Our target was a bacterial dephospho-CoA kinase: MTLEEKFRLLSEEVMKNMANPDLDLELCFPNEAEEGCEVKKYPYLRVKYVVEGHDLYEKEIDIDPEYWEKDVKDLANFVSFQIQQFMEEIDSVEYGGE

Our starting antibody Fv, numbered sequentially along each chain, was: VH: EVQLVQSGAEVKKPGASVKVSCKASGYTFTRYIMHWVRQAPGQGLEWIGGISPGLGLTFYRRKFQGRVTMTADTSTSTVYMELSSLRSEDTAVYYCARNKRKGGRRGFYWGQGTLVTVSS VL: DVQVTQSPSSLSASVGDRVTITCRSSQSLKGIKGRNLLSWYLHKPGKAPQLLIYEASSRASGVPDRFSGSGSGTDFTLTISSLQPEDFATYYCQQTLIVPFTFGQGTKVEIK

Folding the sequences together gives this model.
């Protein structure tokens, strides 16, 4: 399995885990080929999250080489947790207070 | 209002398992990751892993992978952390923790801690 | 993983001294709207960690004015302007931007 194939499976697993229509994931590889992707040393996922009537939020989740050997489900858990941490951060900024 | 109440201290022998509970109240249990952190005597704080009750997912630090299991019971708003194959270096105070939301980002809400002692 | 490294690992000081502790992160800790997701804690044996500073420079509720935080991105500083007897403890920085969350190794402040 190529790294690209693995990360596409990763994206599918993350979207299944999150099951969130306001969430969009874009896989970016270290090259200049795709619009909206900046050239980086390592592959990364670009996360876009919008709540209707609110700002669009973006985050880049770098997949460092130490994670390349993990299976897809373990990577998906890692990425899903990063996304939930990001969403908790957004809630803190947008809705403040409890 | 947010409260995290942990189970009591445990004494275990090497090779055993321990299961620590953390009961949450004062917030929507499924909206936040519950984190677990420990501190061994004379050592720094160490993040063990976390569980998202809402997603039904766990993520563990590599060091603990294979020895730690976290579960959640949404009906009681309780998270459990089980650590197996205990060693003397697992002697520590174990804390559950959740990100603070009110008033911006102010670190964690912490449980009171659970001392786990592993001795032969 | 994001590494955070504290300096010094320990120091000896007297009541009234100014104490400075640094924390360096392996990557930027700037989150949404440029907020630095770096916290400082005070920890004494047998007690849960006490939050002193959040978002690099904001003092937590009930924390005395002698505690201040500064820095941005990767380099952060905790300052105690006039050390008090209750301040002899171990201090930790923590990043909360990226899971796994990581703590500095701690700085033990001891009485001279």
């Amino acid at each position: 399995m190529t790294l690209e194939e693995k990360f596409r499976l990763l994206s599918e697993e993350v979207m299944k885990n999150m099951a969130n229509p306001d969430l969009d994931l874009e896989l970016c590889f270290p090259n200049e080929a795709e619009e909206g992707c900046e050239v980086k040393k390592y592959p990364y996922l670009r996360v876009k999250y919008v709540v209707e009537g609110h700002d669009l939020y973006e985050k880049e989740i770098d997949i460092d080489p130490e994670y390349w050997e993990k299976d897809v489900k373990d990577l998906a858990n890692f990425v899903s947790f990063q996304i939930q941490q990001f969403m908790e951060e957004i809630d803190s900024v947008e809705y403040g207070g409890e | 209002e947010v409260q995290l109440v942990q189970s009591g201290a445990e004494v275990k022998k090497p090779g055993a398992s321990v299961k620590v509970s953390c009961k949450a109240s004062g917030y929507t249990f499924t909206r936040y990751i519950m984190h677990w952190v420990r501190q061994a005597p004379g050592q720094g704080l160490e993040w063990i892993g976390g569980i998202s009750p809402g997603l039904g997912l766990t993520f563990y630090r590599r060091k603990f992978q294979g020895r730690v299991t976290m579960t959640a019971d949404t009906s009681t708003s309780t998270v459990y952390m089980e650590l197996s194959s205990l060693r003397s270096e697992d002697t520590a105070v174990y804390y559950c923790a959740r990100n603070k939301r009110k008033g911006g980002r102010r670190g964690f809400y912490w449980g009171q801690g659970t001392l786990v002692t592993v001795s032969s | 993983d994001v590494q955070v490294t504290q300096s010094p690992s320990s120091l000896s000081a007297s009541v009234g001294d100014r104490v400075t502790i640094t924390c360096r992160s392996s990557q930027s800790l700037k989150g949404i709207k440029g907020r630095n997701l770096l916290s400082w804690y005070l920890h004494k044996p047998g007690k849960a960690p006490q939050l002193l500073i959040y978002e690099a420079s904001s003092r937590a509720s009930g924390v005395p004015d002698r505690f201040s935080g500064s820095g941005s991105g990767t380099d952060f500083t905790l300052t105690i302007s006039s050390l008090q007897p209750e301040d002899f403890a171990t201090y930790y920085c923590q990043q909360t931007l990226i899971v796994p969350f990581t703590f500095g190794q701690g700085t033990k402040v001891e009485i001279k």

Every structure and binding outcome here was a computed prediction, and none was measured in an experiment.

## Mutant 1: heavy G103Y

Predicted binding after heavy G103Y, in CDR-H3, remained comparable. Glycine had only grazed target Gly97, and tyrosine did little more, brushing target Gly96 and Gly97. Heavy Arg106 gained a hydrogen bond to target Ser92, but the starting design stayed as our reference, the best so far.

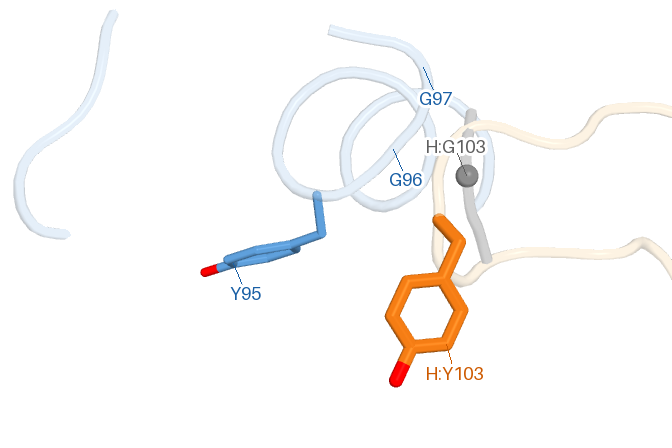
Heavy G103Y near target Tyr95, Gly96 and Gly97 (blue), with the old residue (gray) overlaid on the pose of the new (orange). Only one of the repeated predictions is pictured each time, with dashes for its possible hydrogen bonds; the text goes by what most predictions agree on, which may be fewer bonds.

## Mutant 2: heavy I33P

Heavy I33P, in CDR-H1, was computed to be an affinity-neutral change. Proline still rested against target Phe81 but let go of Gln84. It has no backbone NH, and the backbone hydrogen bond to target Glu88 disappeared. These losses did not explain the even result, and the reference stood.

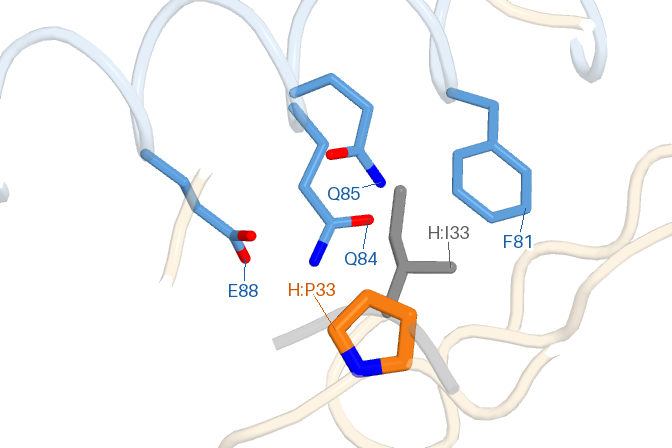
Heavy I33P with target Phe81, Gln84, Gln85 and Glu88.

## Mutant 3: light I32L

Light I32L, in CDR-L1, seemed to leave predicted affinity intact. Like isoleucine, leucine nestled among target Tyr57, Phe86, Glu89, Ile90 and Val93, with a backbone hydrogen bond to Glu89. This largely hydrophobic patch apparently accepted either isomer. The reference kept isoleucine.

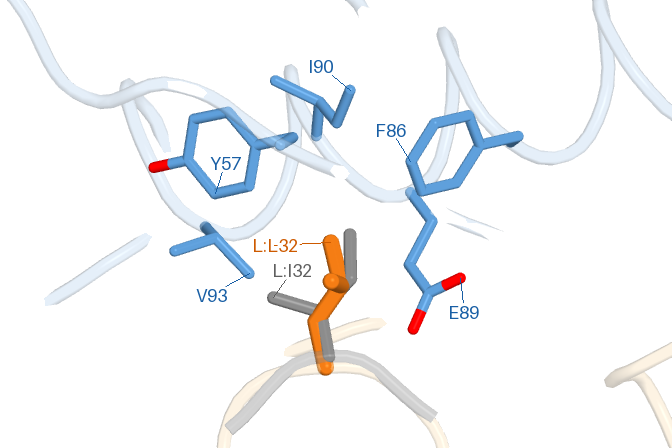
Light I32L with target Tyr57, Phe86, Glu89, Ile90 and Val93.

## Mutant 4: heavy L55K

With heavy L55K, in CDR-H2, the modelled grip was no tighter or looser than before. Leucine had lain against target Met18 and Gln84, whereas lysine merely skimmed Asn17 and Met18. Heavy Leu57 picked up target Asn77 and Ser80, perhaps compensating. The edit was not kept.

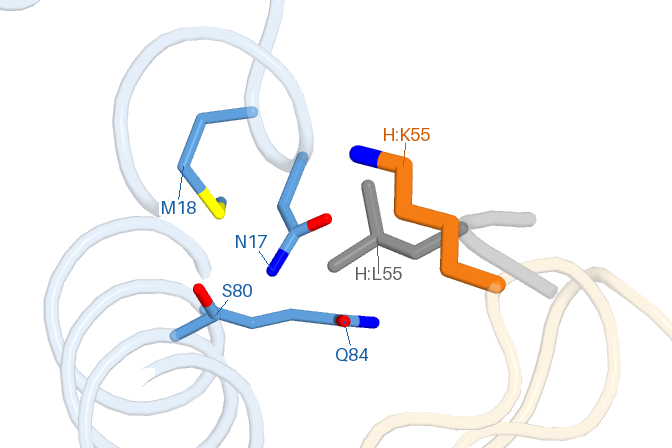
Heavy L55K with target Asn17, Met18, Ser80 and Gln84.

## Mutant 5: heavy R101S

With heavy R101S, in CDR-H3, predicted binding came out far stronger than for the reference. Arginine had leaned on target Glu98. Serine sat against target Ser92 instead, and heavy Gly104 formed a backbone-to-backbone hydrogen bond with that same residue. A compact side chain probably let the loop settle against the target helix. This mutant became the reference.

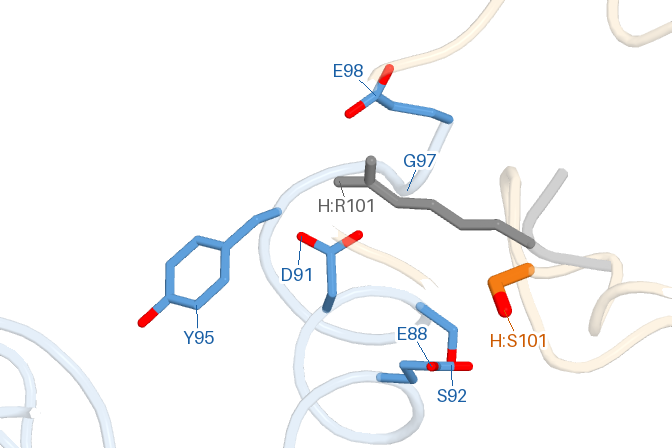
Heavy R101S with target Glu88, Ser92 and Glu98.

## Mutant 6: heavy Y27W, G104D, Y109V; light F101R

With heavy Y27W, G104D and Y109V and light F101R installed, the binder was predicted to be far inferior. Previously, heavy Tyr27 had met target Glu98, heavy Tyr109 had grazed it, heavy Gly104 had bonded to target Ser92, and light Phe101 had rested on target Gln85. The mutant could not be placed reliably, so no new contacts could explain the drop. It was discarded.

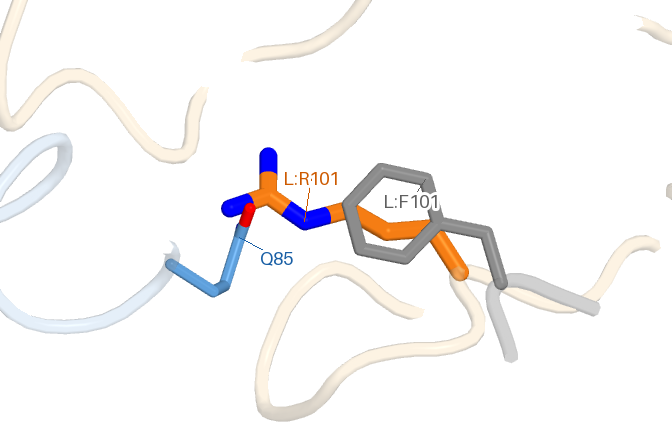
Light F101R near target Gln85, with the mutant overlaid on the earlier pose.

## Mutant 7: heavy Y32Q, L55K, S101Y; light I32L

Predicted binding after heavy Y32Q, L55K and S101Y with light I32L deteriorated sharply. In CDR-H1, heavy Gln32 lost the tyrosine's hydrogen bonds to target Asp91 and the Glu98 backbone. Heavy Lys55 bonded to the backbone of target Met18 but left Gln84, heavy Tyr101 bonded to target Glu88, and light Leu32 preserved its contacts. No single edit could be blamed, and the reference held.

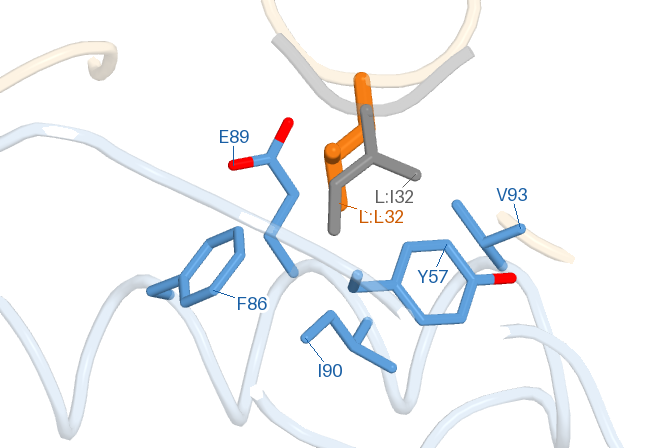
Light I32L in this combination, with target Tyr57, Phe86, Glu89 and Ile90.

## Mutant 8: heavy S52T

Heavy S52T, in CDR-H2, was computed to be an affinity-reducing change. Threonine touched target Phe81 and Gln84 but lacked serine's hydrogen bond to Gln84. The binder shifted, and heavy Arg31 lost its salt bridge to target Asp91. The extra methyl group may have crowded a snug site, and serine stayed.

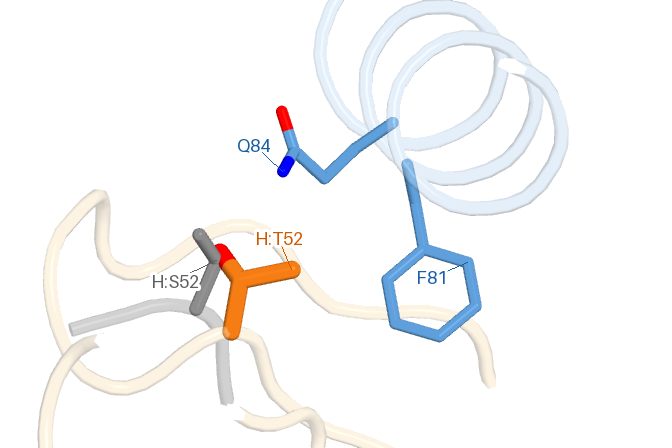
Heavy S52T with target Phe81 and Gln84.

## Mutant 9: heavy Y32R, L55I; light I32L, S58N

Heavy Y32R and L55I with light I32L and S58N seemed to diminish predicted affinity greatly. Heavy Arg32 formed a salt bridge with target Asp91 but gave up the tyrosine's hold on Glu98. Heavy Ile55 kept target Met18 and lost Gln84. Light Leu32 stayed in its patch, and light position 58, in CDR-L2, made no lasting contact either way. The heavy edits were the likelier cause, though neither was isolated. Nothing was carried forward.

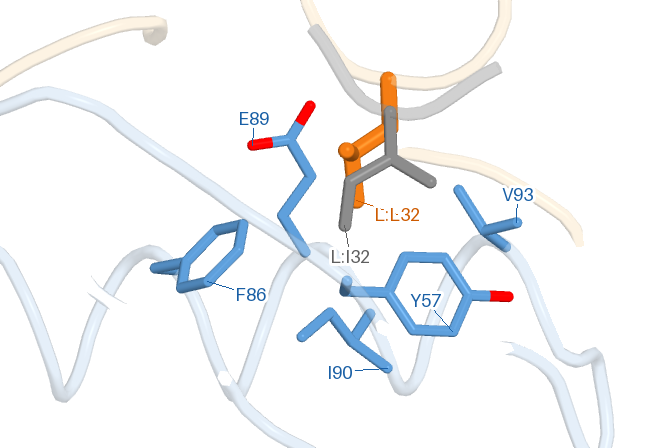
Light I32L in this mutant, beside target Tyr57, Phe86, Ile90 and Val93.

## Mutant 10: heavy S101D, K102E, R105S; light I98N

With heavy S101D, K102E and R105S plus light I98N, the modelled grip was much looser than before. Heavy Asp101 left target Ser92, heavy Glu102 found no stable partner, and heavy Ser105 lost arginine's contact with target Glu89. The pose moved, although light Asn98 gained a hydrogen bond to target Lys59. This acidic stretch of the target plausibly repelled the more negative CDR-H3. The reference was unchanged.

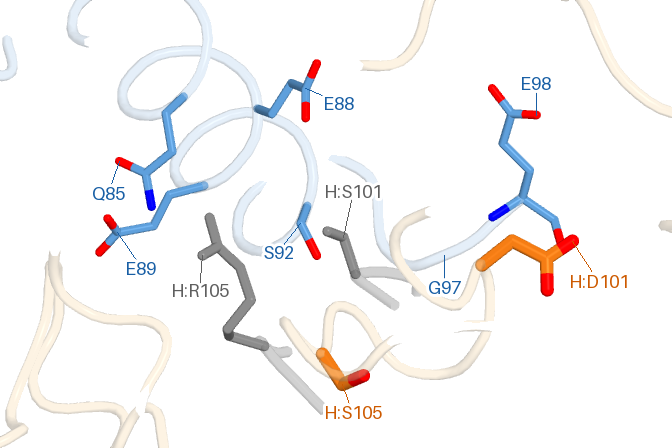
Heavy R105S and S101D with target Glu88, Glu89, Ser92 and Glu98.

## Mutant 11: light F101N

With light F101N, in CDR-L3, predicted binding came out stronger than for the reference. Phenylalanine had simply pressed against target Gln85, while asparagine hydrogen-bonded to it, suggesting that this amide preferred a small polar partner. Backbone hydrogen bonds also appeared from heavy Thr58 to target Asn77, heavy Gly103 to target Gly96, and light Leu97 to target Lys59, although heavy Asn99 lost its bond to target Glu88. The edit joined heavy R101S in the reference.

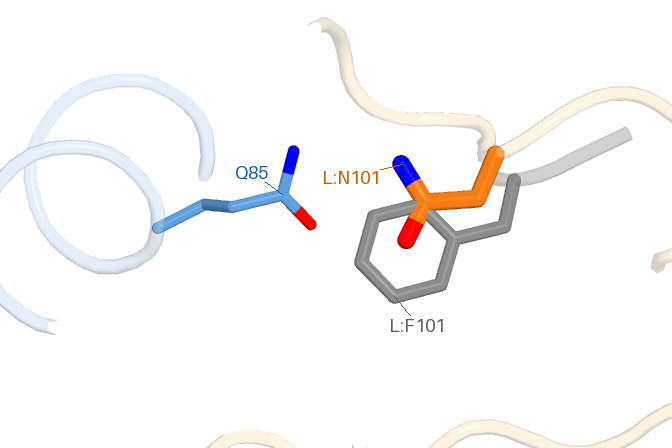
Light F101N with target Gln85.

## Mutant 12: heavy S101N, R105S, R106S; light I98N

With heavy S101N, R105S and R106S and light I98N installed, the binder was predicted to be superior. Heavy Asn101 retained serine's contacts with target Ser92 and added a hydrogen bond to Glu88. Light Asn98, in CDR-L3, traded isoleucine's faint contacts for a bond to target Lys59. The replaced arginines had only skimmed the target, and heavy Lys102 and Gly103 now made backbone hydrogen bonds to target Ser92.

Heavy R105S and light I98N had also appeared in mutant 10, so we could credit only the combination. All four edits entered the reference.

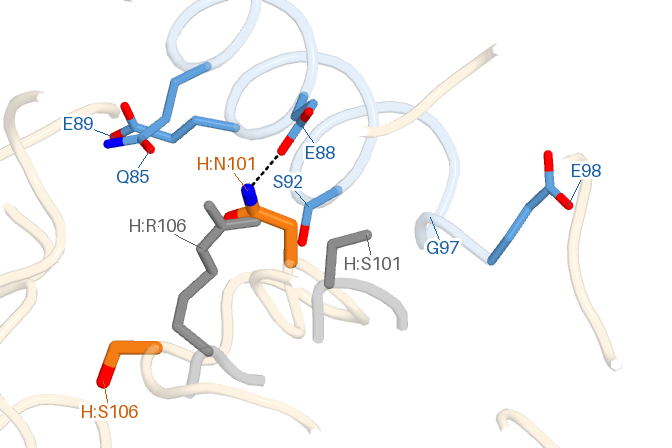
Heavy S101N and R106S with target Gln85, Glu88, Glu89 and Ser92.

## Mutant 13: light T96Q

Predicted binding after light T96Q, in CDR-L3, remained comparable. Both residues made a backbone hydrogen bond to target Gln85, which probably explained why the side chain mattered little. The reference kept threonine.

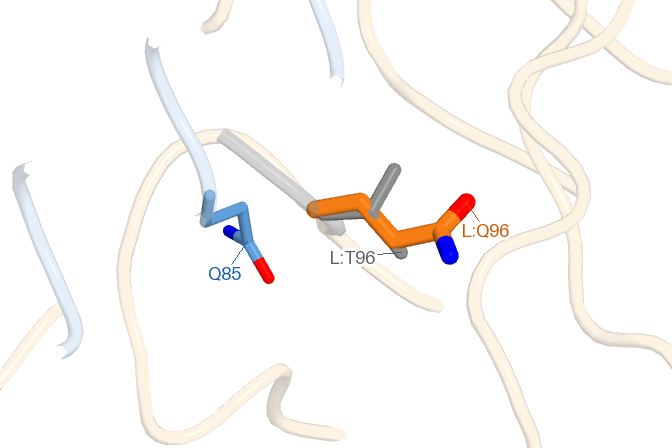
Light T96Q with target Gln85.

## Mutant 14: heavy Y27R

Heavy Y27R, in CDR-H1, was computed to be an affinity-reducing change. Tyrosine had lain against target Glu98, which arginine hardly reached despite its complementary charge. Heavy Thr28 lost its hydrogen bonds to that glutamate, and heavy Arg31 its salt bridge. The ring may have held the target's tail in place for these neighbors. Tyrosine stayed.

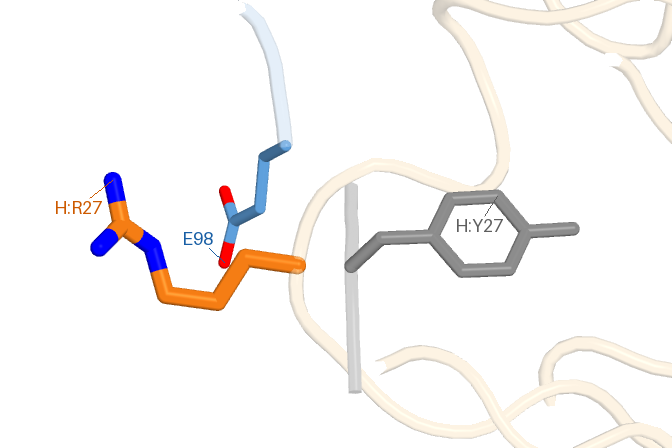
Heavy Y27R with target Glu98.

## Mutant 15: heavy Y32F, S52R, F59R, S105G

Heavy Y32F, S52R, F59R and S105G together seemed to diminish predicted affinity greatly. Heavy Arg52 still bonded to target Gln84 but left Phe81, heavy Arg59 still met target Phe78 and Phe81, and heavy Gly105 gained a backbone bond to target Ser92. Heavy Phe32, lacking the hydroxyl, lost target Glu98, as did the bonds from heavy Thr28 and Arg31. That broken network might have contributed, but the edits were not separated. The reference stood.

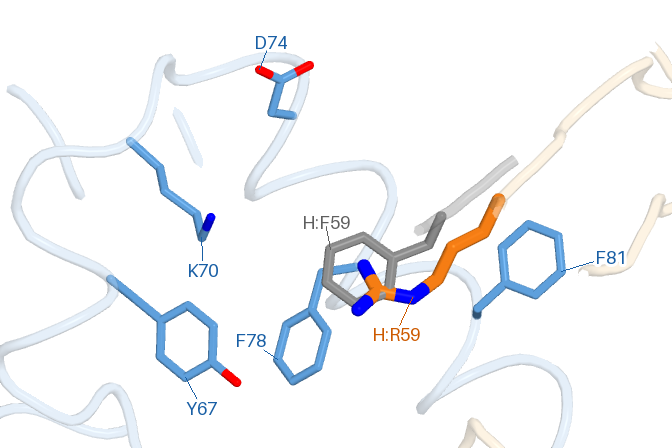
Heavy F59R with target Tyr67, Lys70, Asp74, Phe78 and Phe81.

## What the predictions favored

The best design was mutant 12, predicted to bind far better than the start. Relative to that start, it carried heavy R101N, R105S and R106S, and light I98N and F101N.

Its sequence was: VH: EVQLVQSGAEVKKPGASVKVSCKASGYTFTRYIMHWVRQAPGQGLEWIGGISPGLGLTFYRRKFQGRVTMTADTSTSTVYMELSSLRSEDTAVYYCARNKNKGGSSGFYWGQGTLVTVSS VL: DVQVTQSPSSLSASVGDRVTITCRSSQSLKGIKGRNLLSWYLHKPGKAPQLLIYEASSRASGVPDRFSGSGSGTDFTLTISSLQPEDFATYYCQQTLNVPNTFGQGTKVEIK

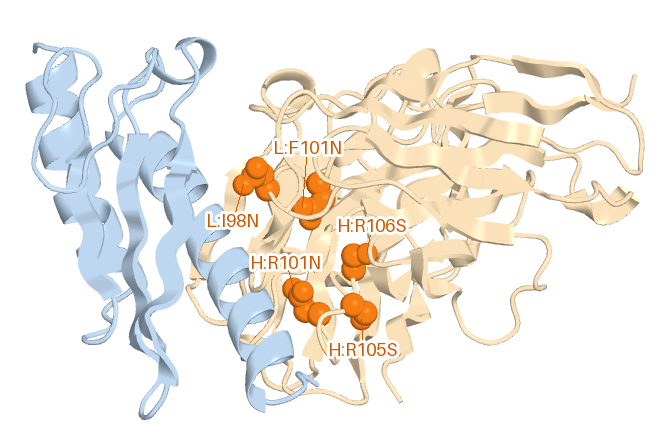
The final complex, with the target pale blue, the binder pale orange and the changed side chains as orange spheres.

So what did this target want? The predictions favored compact, neutral, polar side chains along its helix: serine or asparagine at heavy 101 beside target Ser92, asparagine at light 101 for target Gln85, and serine at heavy 52 for target Gln84. They also favored keeping heavy Tyr27 and Tyr32 around target Glu98, with heavy Arg31 supplying salt bridges. Hydrophobic residues covered the flanks, with heavy Ile33, Leu55 and Phe59 around target Met18, Phe78 and Phe81, and isoleucine or leucine at light 32 by target Phe86.

The predictions argued against arginine at heavy 27 or 101, and against even slightly more bulk at heavy 52. Less certainly, since those edits came in groups, they disfavored acidic residues in CDR-H3 and replacing heavy Tyr32. Even on this acidic surface, fit and hydrogen bonding appeared to matter more than added positive charge.